Working Out a Minibinder for Coactosin-like Protein, One Replacement at a Time

The target is coactosin-like protein, a small protein known to bind actin filaments. The chain used here may be one domain of it.

Target sequence: MVAVDRDGLFSAYEAVRDDKTEEEWALFGYDDSNTVVHLKSGSQYDDFLTELKDEERCYAYLRIQSGDELSKRAKFVFVAWIGENVSGMKKAKVGTDKSSVKAVLKNFAIEISTGEKHELELEEVRAAVRKAGGANYGTGQ

The binder is a 77-residue minibinder built mainly from four helices, numbered here from the N-terminus.

Starting design: QLSKEETLEKLERKLKRLKGMDDDEDLDKYIEVLIEFFKQYDFLDEDETKEVVKELRENREIMIEMYEIAIEWLKQQ

Predicted starting complex, target first:
């Protein structure tokens, strides 16, 4: 079972959920001891995307605005990023480790596991959130 | 087909044999057990499975590690 800095993960997770903070995303990854820890947080989505490397695996918790102008709601997304150059054994280890991470980052609408940045572009993530919610009203999209 | 408990016992027996085996044993059986596990539990997709199998054929220590990962994961279920 992977070691997890539960207090650090939970603190960052709560900050992203808290409407009073500017934090819109949090990034988690493995330290030198192979413990999953909070790495950084931010408010700009493009900064989150720049953190994703083909050589790295990591996890993220995202705050995504969903709905129209009359019913805006924050939705939360769990991401398991597995870069294309990550070894097969490290890919397999994410399969066991993400359960330990999700035990701390409990509340999210969807999970996205990917090594392709285009799947994490903001509009793609918004579309995935809407699809999971089943909302199709009035947009024609 | 196999229950969770039966699968766990099978994986643990194979792991014990891997740790104590002579070099002459047929490793294909050990790989097939892992492929079956990956498929039964949707543990890895087909592309991920192919990549892991390639590494498993190259090193017995990697095979042992994969069995340990599978066992730990299954215990979480």
């Amino acid at each position: 079972m992977v070691a997890v800095d539960r207090d650090g993960l939970f603190s960052a997770y709560e900050a992203v959920r808290d409407d009073k903070t500017e934090e819109e995303w949090a990034l988690f990854g493995y330290d030198d001891s192979n413990t999953v820890v909070h790495l950084k947080s931010g408010s700009q989505y493009d900064d989150f995307l720049t953190e994703l490397k083909d050589e790295e695996r990591c996890y993220a918790y995202l705050r995504i605005q969903s709905g129209d102008e009359l019913s805006k709601r924050a939705k939360f997304v769990f991401v398991a990023w597995i870069g294309e150059n990550v070894s097969g054994m490290k890919k397999a280890k994410v399969g066991t480790d993400k359960s330990s991470v999700k035990a701390v980052l409990k509340n999210f609408a969807i999970e996205i596991s990917t090594g392709e940045k285009h799947e994490l572009e903001l509009e793609e993530v918004r579309a995935a959130v809407r699809k999971a919610g089943g909302a199709n009203y009035g947009t024609g999209q | 087909q196999l229950s969770k408990e039966e699968t766990l016992e099978k994986l643990e027996r194979k792991l014990k044999r891997l740790k104590g085996m002579d070099d002459d044993e047929d490793l294909d059986k050990y790989i097939e057990v892992l492929i079956e596990f990956f498929k039964q539990y949707d543990f890895l997709d087909e592309d991920e499975t192919k990549e892991v199998v390639k590494e498993l054929r190259e090193n017995r220590e990697i095979m042992i590690e994969m069995y340990e990962i599978a066992i730990e994961w299954l215990k979480q279920q």

At the outset, the model cannot settle on a way of docking this design against the target, so no contact between the two can be trusted yet. Every structure and every outcome below is computed, not measured: the effects on binding come from a structure prediction model's own scoring of the interface. In each round, one or two replacements are made on the best design so far, called the reference. Try to guess each outcome before reading the result.

Round 1. Glu51 lies on helix 3 of the binder. What does E51S do, exchanging a long, negatively charged side chain for a short, neutral, polar one?

Result: predicted binding is essentially unchanged, and the starting design stays the reference. Neither Glu51 nor Ser51 has a dependable placement against the target, so the contacts cannot say whether losing the charge matters.

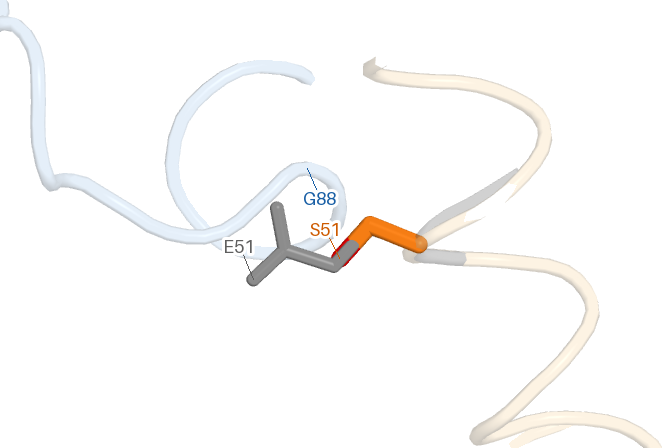
The E51S replacement, with the old side chain in gray, the new one in orange and target residue Gly88 in blue; the old binder is laid onto the new pose. Each close-up shows one of several predicted models, with close polar atoms joined by dashes; the text goes by what most predictions agree on, which may be fewer bonds.

Round 2. Glu72 is on helix 4, near the binder's C-terminus. What follows from E72Y, which puts a large aromatic ring where there was a negative charge?

Result: the design is predicted to bind worse, and the reference is kept. With no reliable docking before or after, the contacts leave the drop unexplained. A ring offers more surface than a carboxylate, but that alone does not secure a better interface.

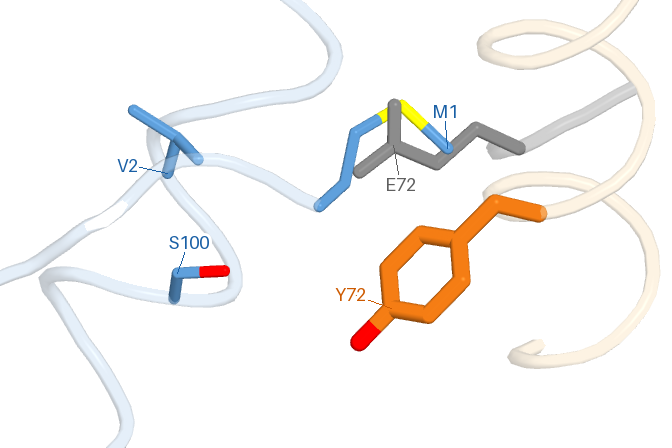
The E72Y replacement, drawn with target residues Met1, Val2 and Ser100.

Round 3. Two replacements are made together, E48I/M66F. The first turns a charged residue on helix 3 into a greasy one; the second swaps a flexible side chain on helix 4 for a rigid ring. Do they help?

Result: the modelled interface deteriorates, so the reference does not change. Neither position has a trustworthy contact in either version, and the pair was made at once, so the loss cannot be assigned to one of them.

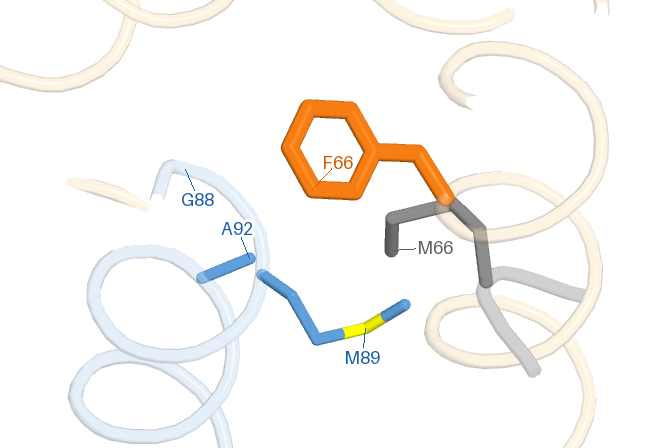
The M66F replacement, drawn with target residues Gly88, Met89 and Ala92.

Round 4. I35K/I62D trades two hydrophobic residues, one on helix 2 and one on helix 4, for a positive and a negative charge. What is the effect?

Result: there is no real change in computed binding, and the reference stands. The docking remains unsettled, so the contacts show neither a benefit from the new charges nor a cost from the lost hydrophobic surface.

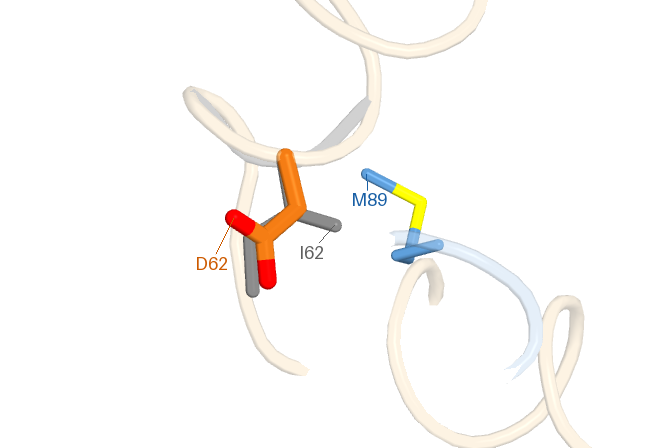
The I62D replacement, drawn with target residue Met89; the old binder is laid onto the new pose.

Round 5. K10L/K16E alters helix 1, making one lysine hydrophobic and reversing the charge of another. Does the prediction respond?

Result: the predicted effect is close to nil, and the reference is retained. No dependable contact with the target appears at Leu10 or Glu16, just as none was seen for the two lysines.

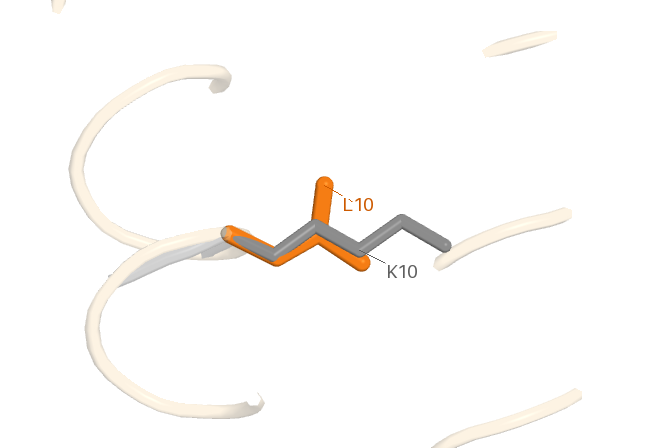
The K10L replacement, with no target residue close enough to be drawn; the old binder is laid onto the new pose.

Round 6. Ile69 sits on helix 4. Can I69F, from a branched aliphatic side chain to a bulkier aromatic one, gain ground?

Result: the predicted effect is negative, and the reference remains in place. Both residues are hydrophobic, so a loss of greasy character is not the obvious cause. With no settled docking, the contacts offer no better answer.

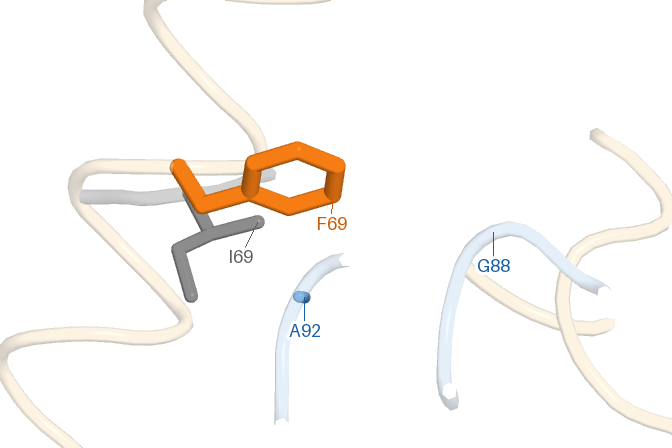
The I69F replacement, drawn with target residues Gly88 and Ala92; the old binder is laid onto the new pose.

Round 7. E51Q/I62N places an amide on helix 3 and another on helix 4. Glu51 loses its charge but keeps its length, while Ile62 becomes polar. What happens?

Result: the modelled interface improves, and this design becomes the new reference. A dependable docking now emerges: Gln51 lies lightly against the target's Val86, Ser87 and Gly88, and Asn62 makes slight contact with the target's Met89. Neutral polar side chains plausibly suit these two places, but the gain belongs to the pair and cannot be divided.

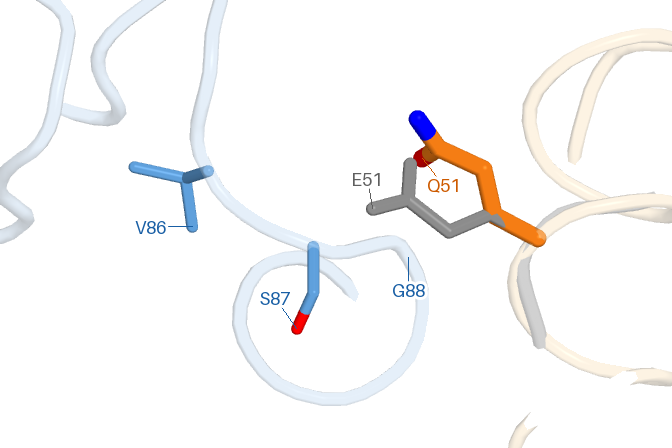
The E51Q replacement, drawn with target residues Val86, Ser87 and Gly88; the old binder is laid onto the new pose.

Round 8. L56E/Q76L puts a charge at the end of helix 3 and removes a polar group from helix 4. How does the new reference take it?

Result: computed binding goes down by a large margin, and the reference is unchanged. In the reference, Gln76 hydrogen-bonds to the target's Ser99, and Leu56 lightly meets Met89. Neither contact survives with any certainty. Leucine cannot replace the hydrogen bond through its side chain, which may be part of the cost; the share due to Glu56 is unknown.

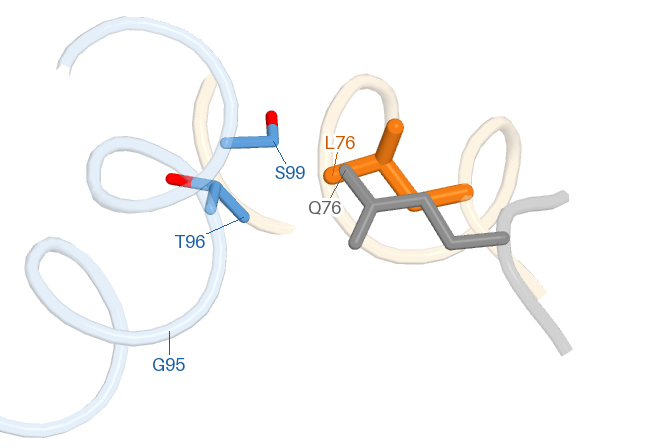
The Q76L replacement, drawn with target residues Gly95, Thr96 and Ser99.

Round 9. Glu65 is on helix 4. Is E65Y, a charged side chain giving way to a broad aromatic one, worthwhile?

Result: the design is predicted to bind worse, so the reference holds. Yet the contacts look fuller: Glu65 rests against the target's Met89, while Tyr65 reaches both Met89 and Lys93. The listed contacts therefore do not explain the decline, a reminder that more contact is not always better.

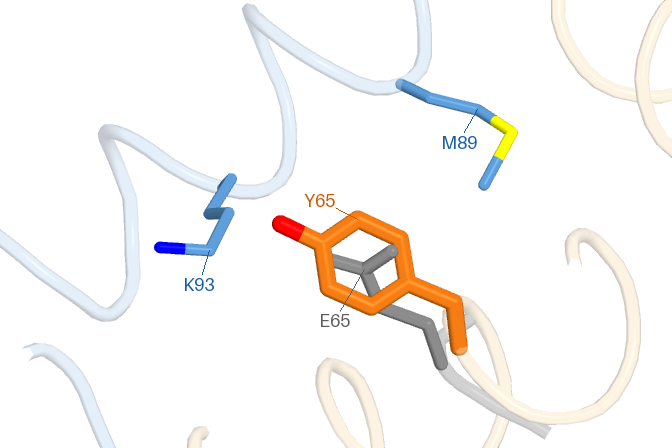
The E65Y replacement, drawn with target residues Met89 and Lys93.

Round 10. Val52 sits on helix 3, next to Gln51. What does V52Y do, with its far larger side chain?

Result: the modelled interface deteriorates severely, and the reference is kept. Val52 nestles against the target's Gly88, and with Tyr52 the dependable docking is gone. Tyrosine is probably too big for a place that a compact valine fills.

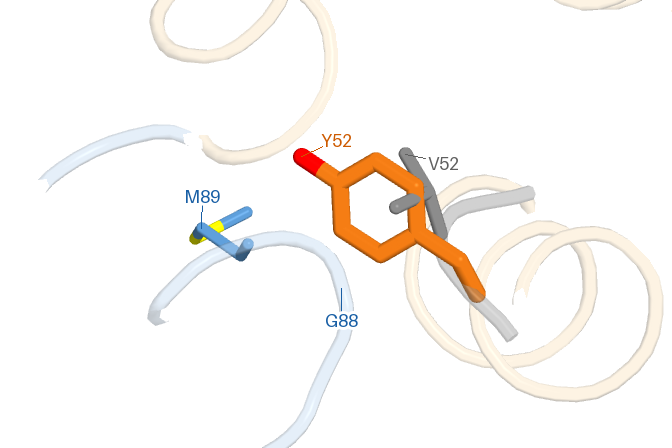
The V52Y replacement, drawn with target residues Gly88 and Met89.

Round 11. N62I/Q76Y changes two polar positions on helix 4, restoring the original isoleucine at 62 and placing an aromatic ring at 76. What is the outcome?

Result: predicted binding is greatly reduced, and the reference stays. Asn62's slight touch on Met89 and Gln76's hydrogen bond to Ser99 both disappear along with the reliable docking. Losing two amides may matter here, though the round cannot say which counts more.

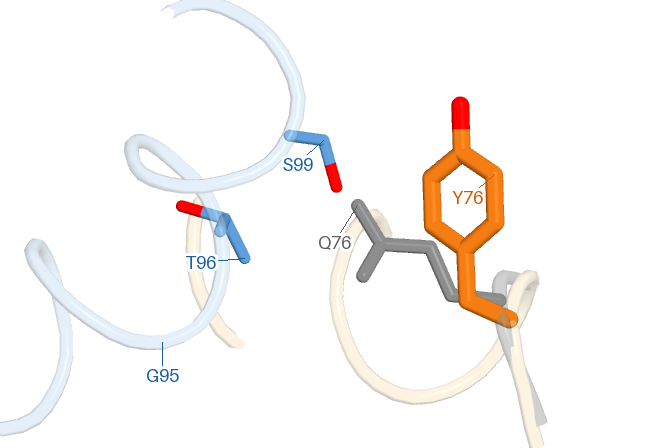
The Q76Y replacement, drawn with target residues Gly95, Thr96 and Ser99; the variant is laid onto the earlier design's pose.

Round 12. N62Q keeps the amide at position 62 and merely lengthens the side chain. Is that tolerated?

Result: no, the predicted effect is strongly negative, and the reference is unaltered. The light contact between Asn62 and Met89 is lost with the docking. Since the chemical group is the same, the extra length is the likely problem.

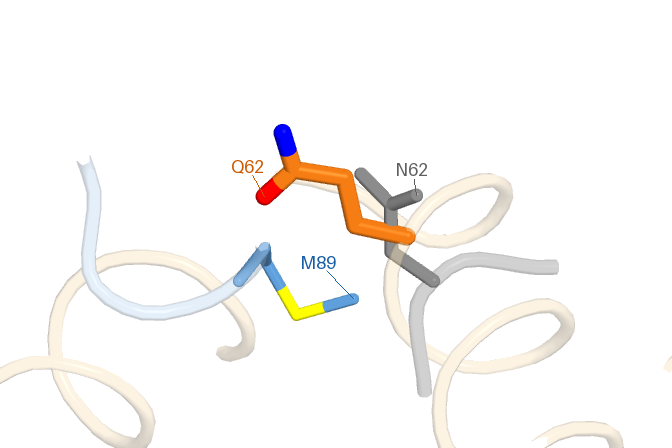
The N62Q replacement, drawn with target residue Met89.

Round 13. F43E/E55L puts a charge into the loop before helix 3 and takes one away from helix 3 itself. What does the exchange bring?

Result: computed binding falls sharply, and the reference is not replaced. Phe43 had been lying against the target's Ala92, and Glu55 against Met89; neither contact can be relied on afterwards. A charged group is a poor match for the methyl side chain of Ala92, which may contribute, but the two replacements are not separated.

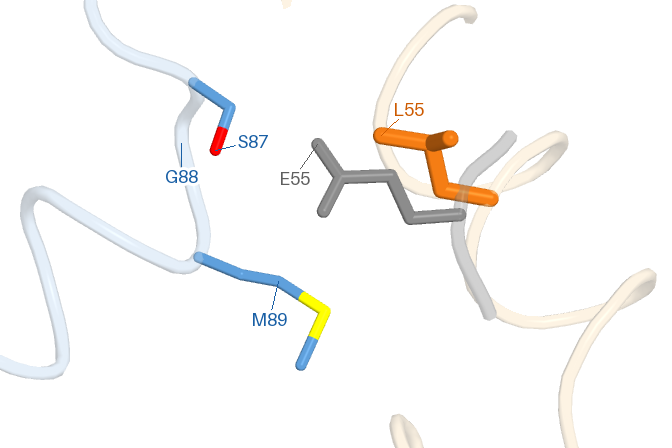
The E55L replacement, drawn with target residues Ser87, Gly88 and Met89; the variant is laid onto the earlier design's pose.

Round 14. F43Y keeps the ring in that loop and adds a hydroxyl. Does one polar group make a difference?

Result: the design is predicted to bind far better, and it becomes the new reference. Tyr43 still covers Ala92, now also meets Gly95, and its side chain hydrogen-bonds to the backbone of Ala92. Elsewhere, Leu44 comes to rest on Ala92, and Gln51 hydrogen-bonds to Lys91 and to the backbone of Val86. The likely reason is that tyrosine keeps the aromatic surface while adding a polar group that phenylalanine lacks.

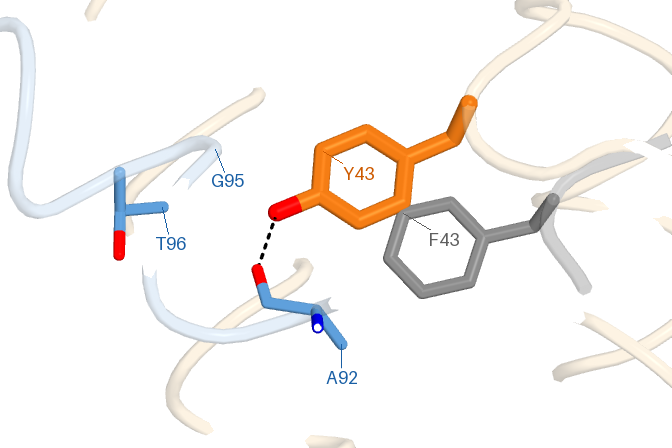
The F43Y replacement, drawn with target residues Ala92, Gly95 and Thr96.

Round 15. L56M exchanges one hydrophobic side chain on helix 3 for a more flexible one. Is it a neutral swap?

Result: the modelled interface deteriorates, and the reference is retained. Leu56's light touch on Met89 is no longer steady. Glu48 gains a salt bridge with the target's Lys91, and Val52 reaches Met89, but Tyr43 loses Gly95 and Gln51 loses both hydrogen bonds. Those losses may outweigh the gains.

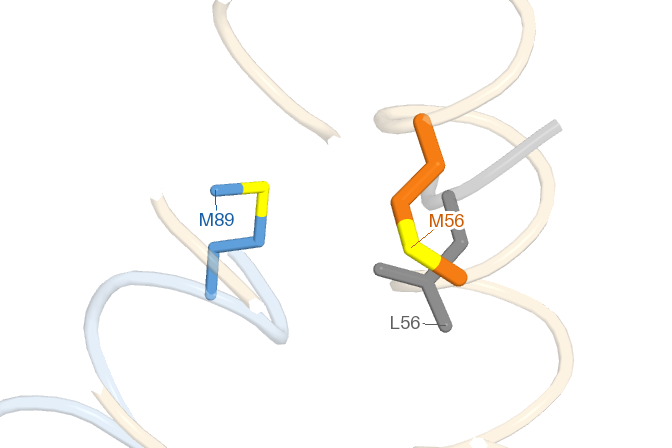
The L56M replacement, drawn with target residue Met89.

Round 16. L44I, in the loop beside Tyr43, keeps the same atoms but moves the branch closer to the backbone. Does shape alone matter?

Result: predicted binding is much reduced, and the reference stands. Leu44 rests on Ala92, whereas Ile44 holds no steady contact with the target. As size and greasiness barely differ, the altered shape is the probable cause.

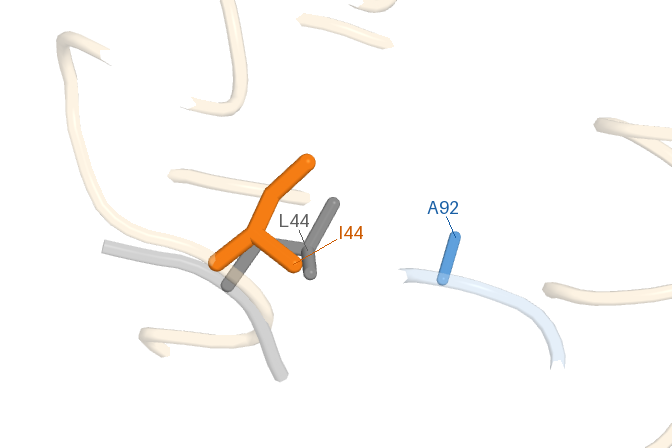
The L44I replacement, drawn with target residue Ala92.

Round 17. L44P/M66F places a rigid proline in the loop and a ring on helix 4. How does the interface fare?

Result: computed binding drops heavily, and the reference is kept. Leu44's contact with Ala92 and Met66's contacts with Met89 and Ala92 are no longer dependable. Proline and phenylalanine are both stiffer than the residues they replace, which may hurt the fit, but the blame cannot be shared out.

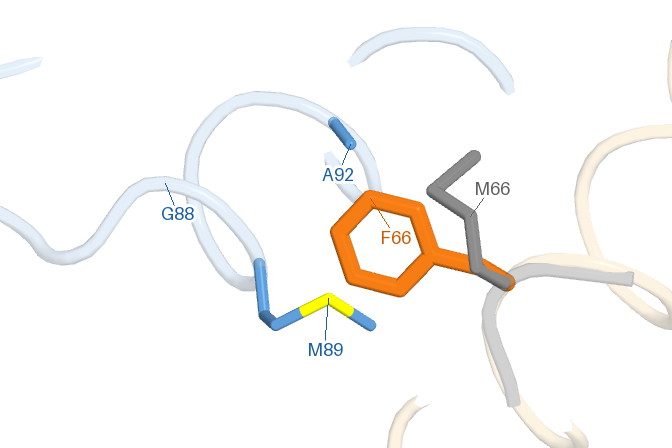
The M66F replacement, drawn with target residues Gly88, Met89 and Ala92; the variant is laid onto the earlier design's pose.

The best design overall is therefore the one from round 14. It carries F43Y/E51Q/I62N relative to the start and is predicted to bind far better than the starting design, with a docking the model now holds with confidence.

Final design: QLSKEETLEKLERKLKRLKGMDDDEDLDKYIEVLIEFFKQYDYLDEDETKQVVKELRENRENMIEMYEIAIEWLKQQ

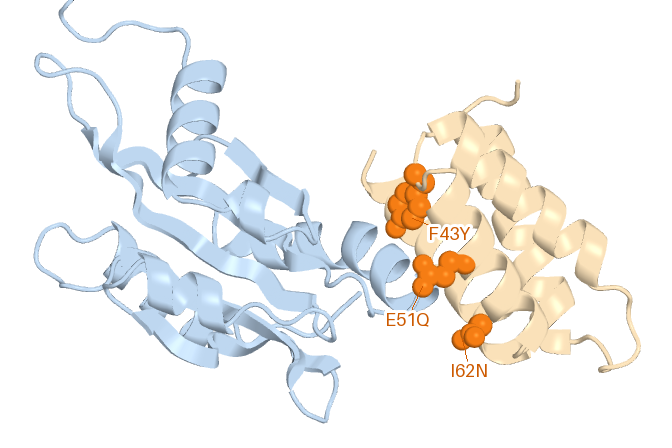
The whole final complex, with the target in pale blue, the binder in pale orange and the side chains that differ from the start as orange spheres.

What does this target want from a binder? The predictions favor covering the stretch from Val86 to Ser99, with Met1 close by, using the binder's loop before helix 3 together with helices 3 and 4. At 43, they favor an aromatic ring with a hydroxyl, placed over Ala92 and Gly95; at 44, leucine specifically. On helix 3, they favor a neutral amide at 51, though its credit is shared with Asn62, and a compact valine at 52 against Gly88. Glu55 is worth keeping for its side-chain hydrogen bonds to the backbone of Gly88 and Met89, although its loss was tested only alongside F43E. Leu56 also looks better left alone.

On helix 4, they favor a short amide at 62, a flexible methionine at 66 facing Met89 and Ala92, and glutamine at 76 for Ser99; the evidence at 66 and 76 comes only from paired replacements. Glu65 outdoes tyrosine for reasons the contacts do not reveal. Ile69, Glu72 and Trp73 complete the contact surface, but replacements at 69 and 72 were tried only before the docking settled, and Trp73 was never varied. Above all, the predictions advise against bulk beside Gly88, extra length at 62, and trusting added contact area as proof of a better interface.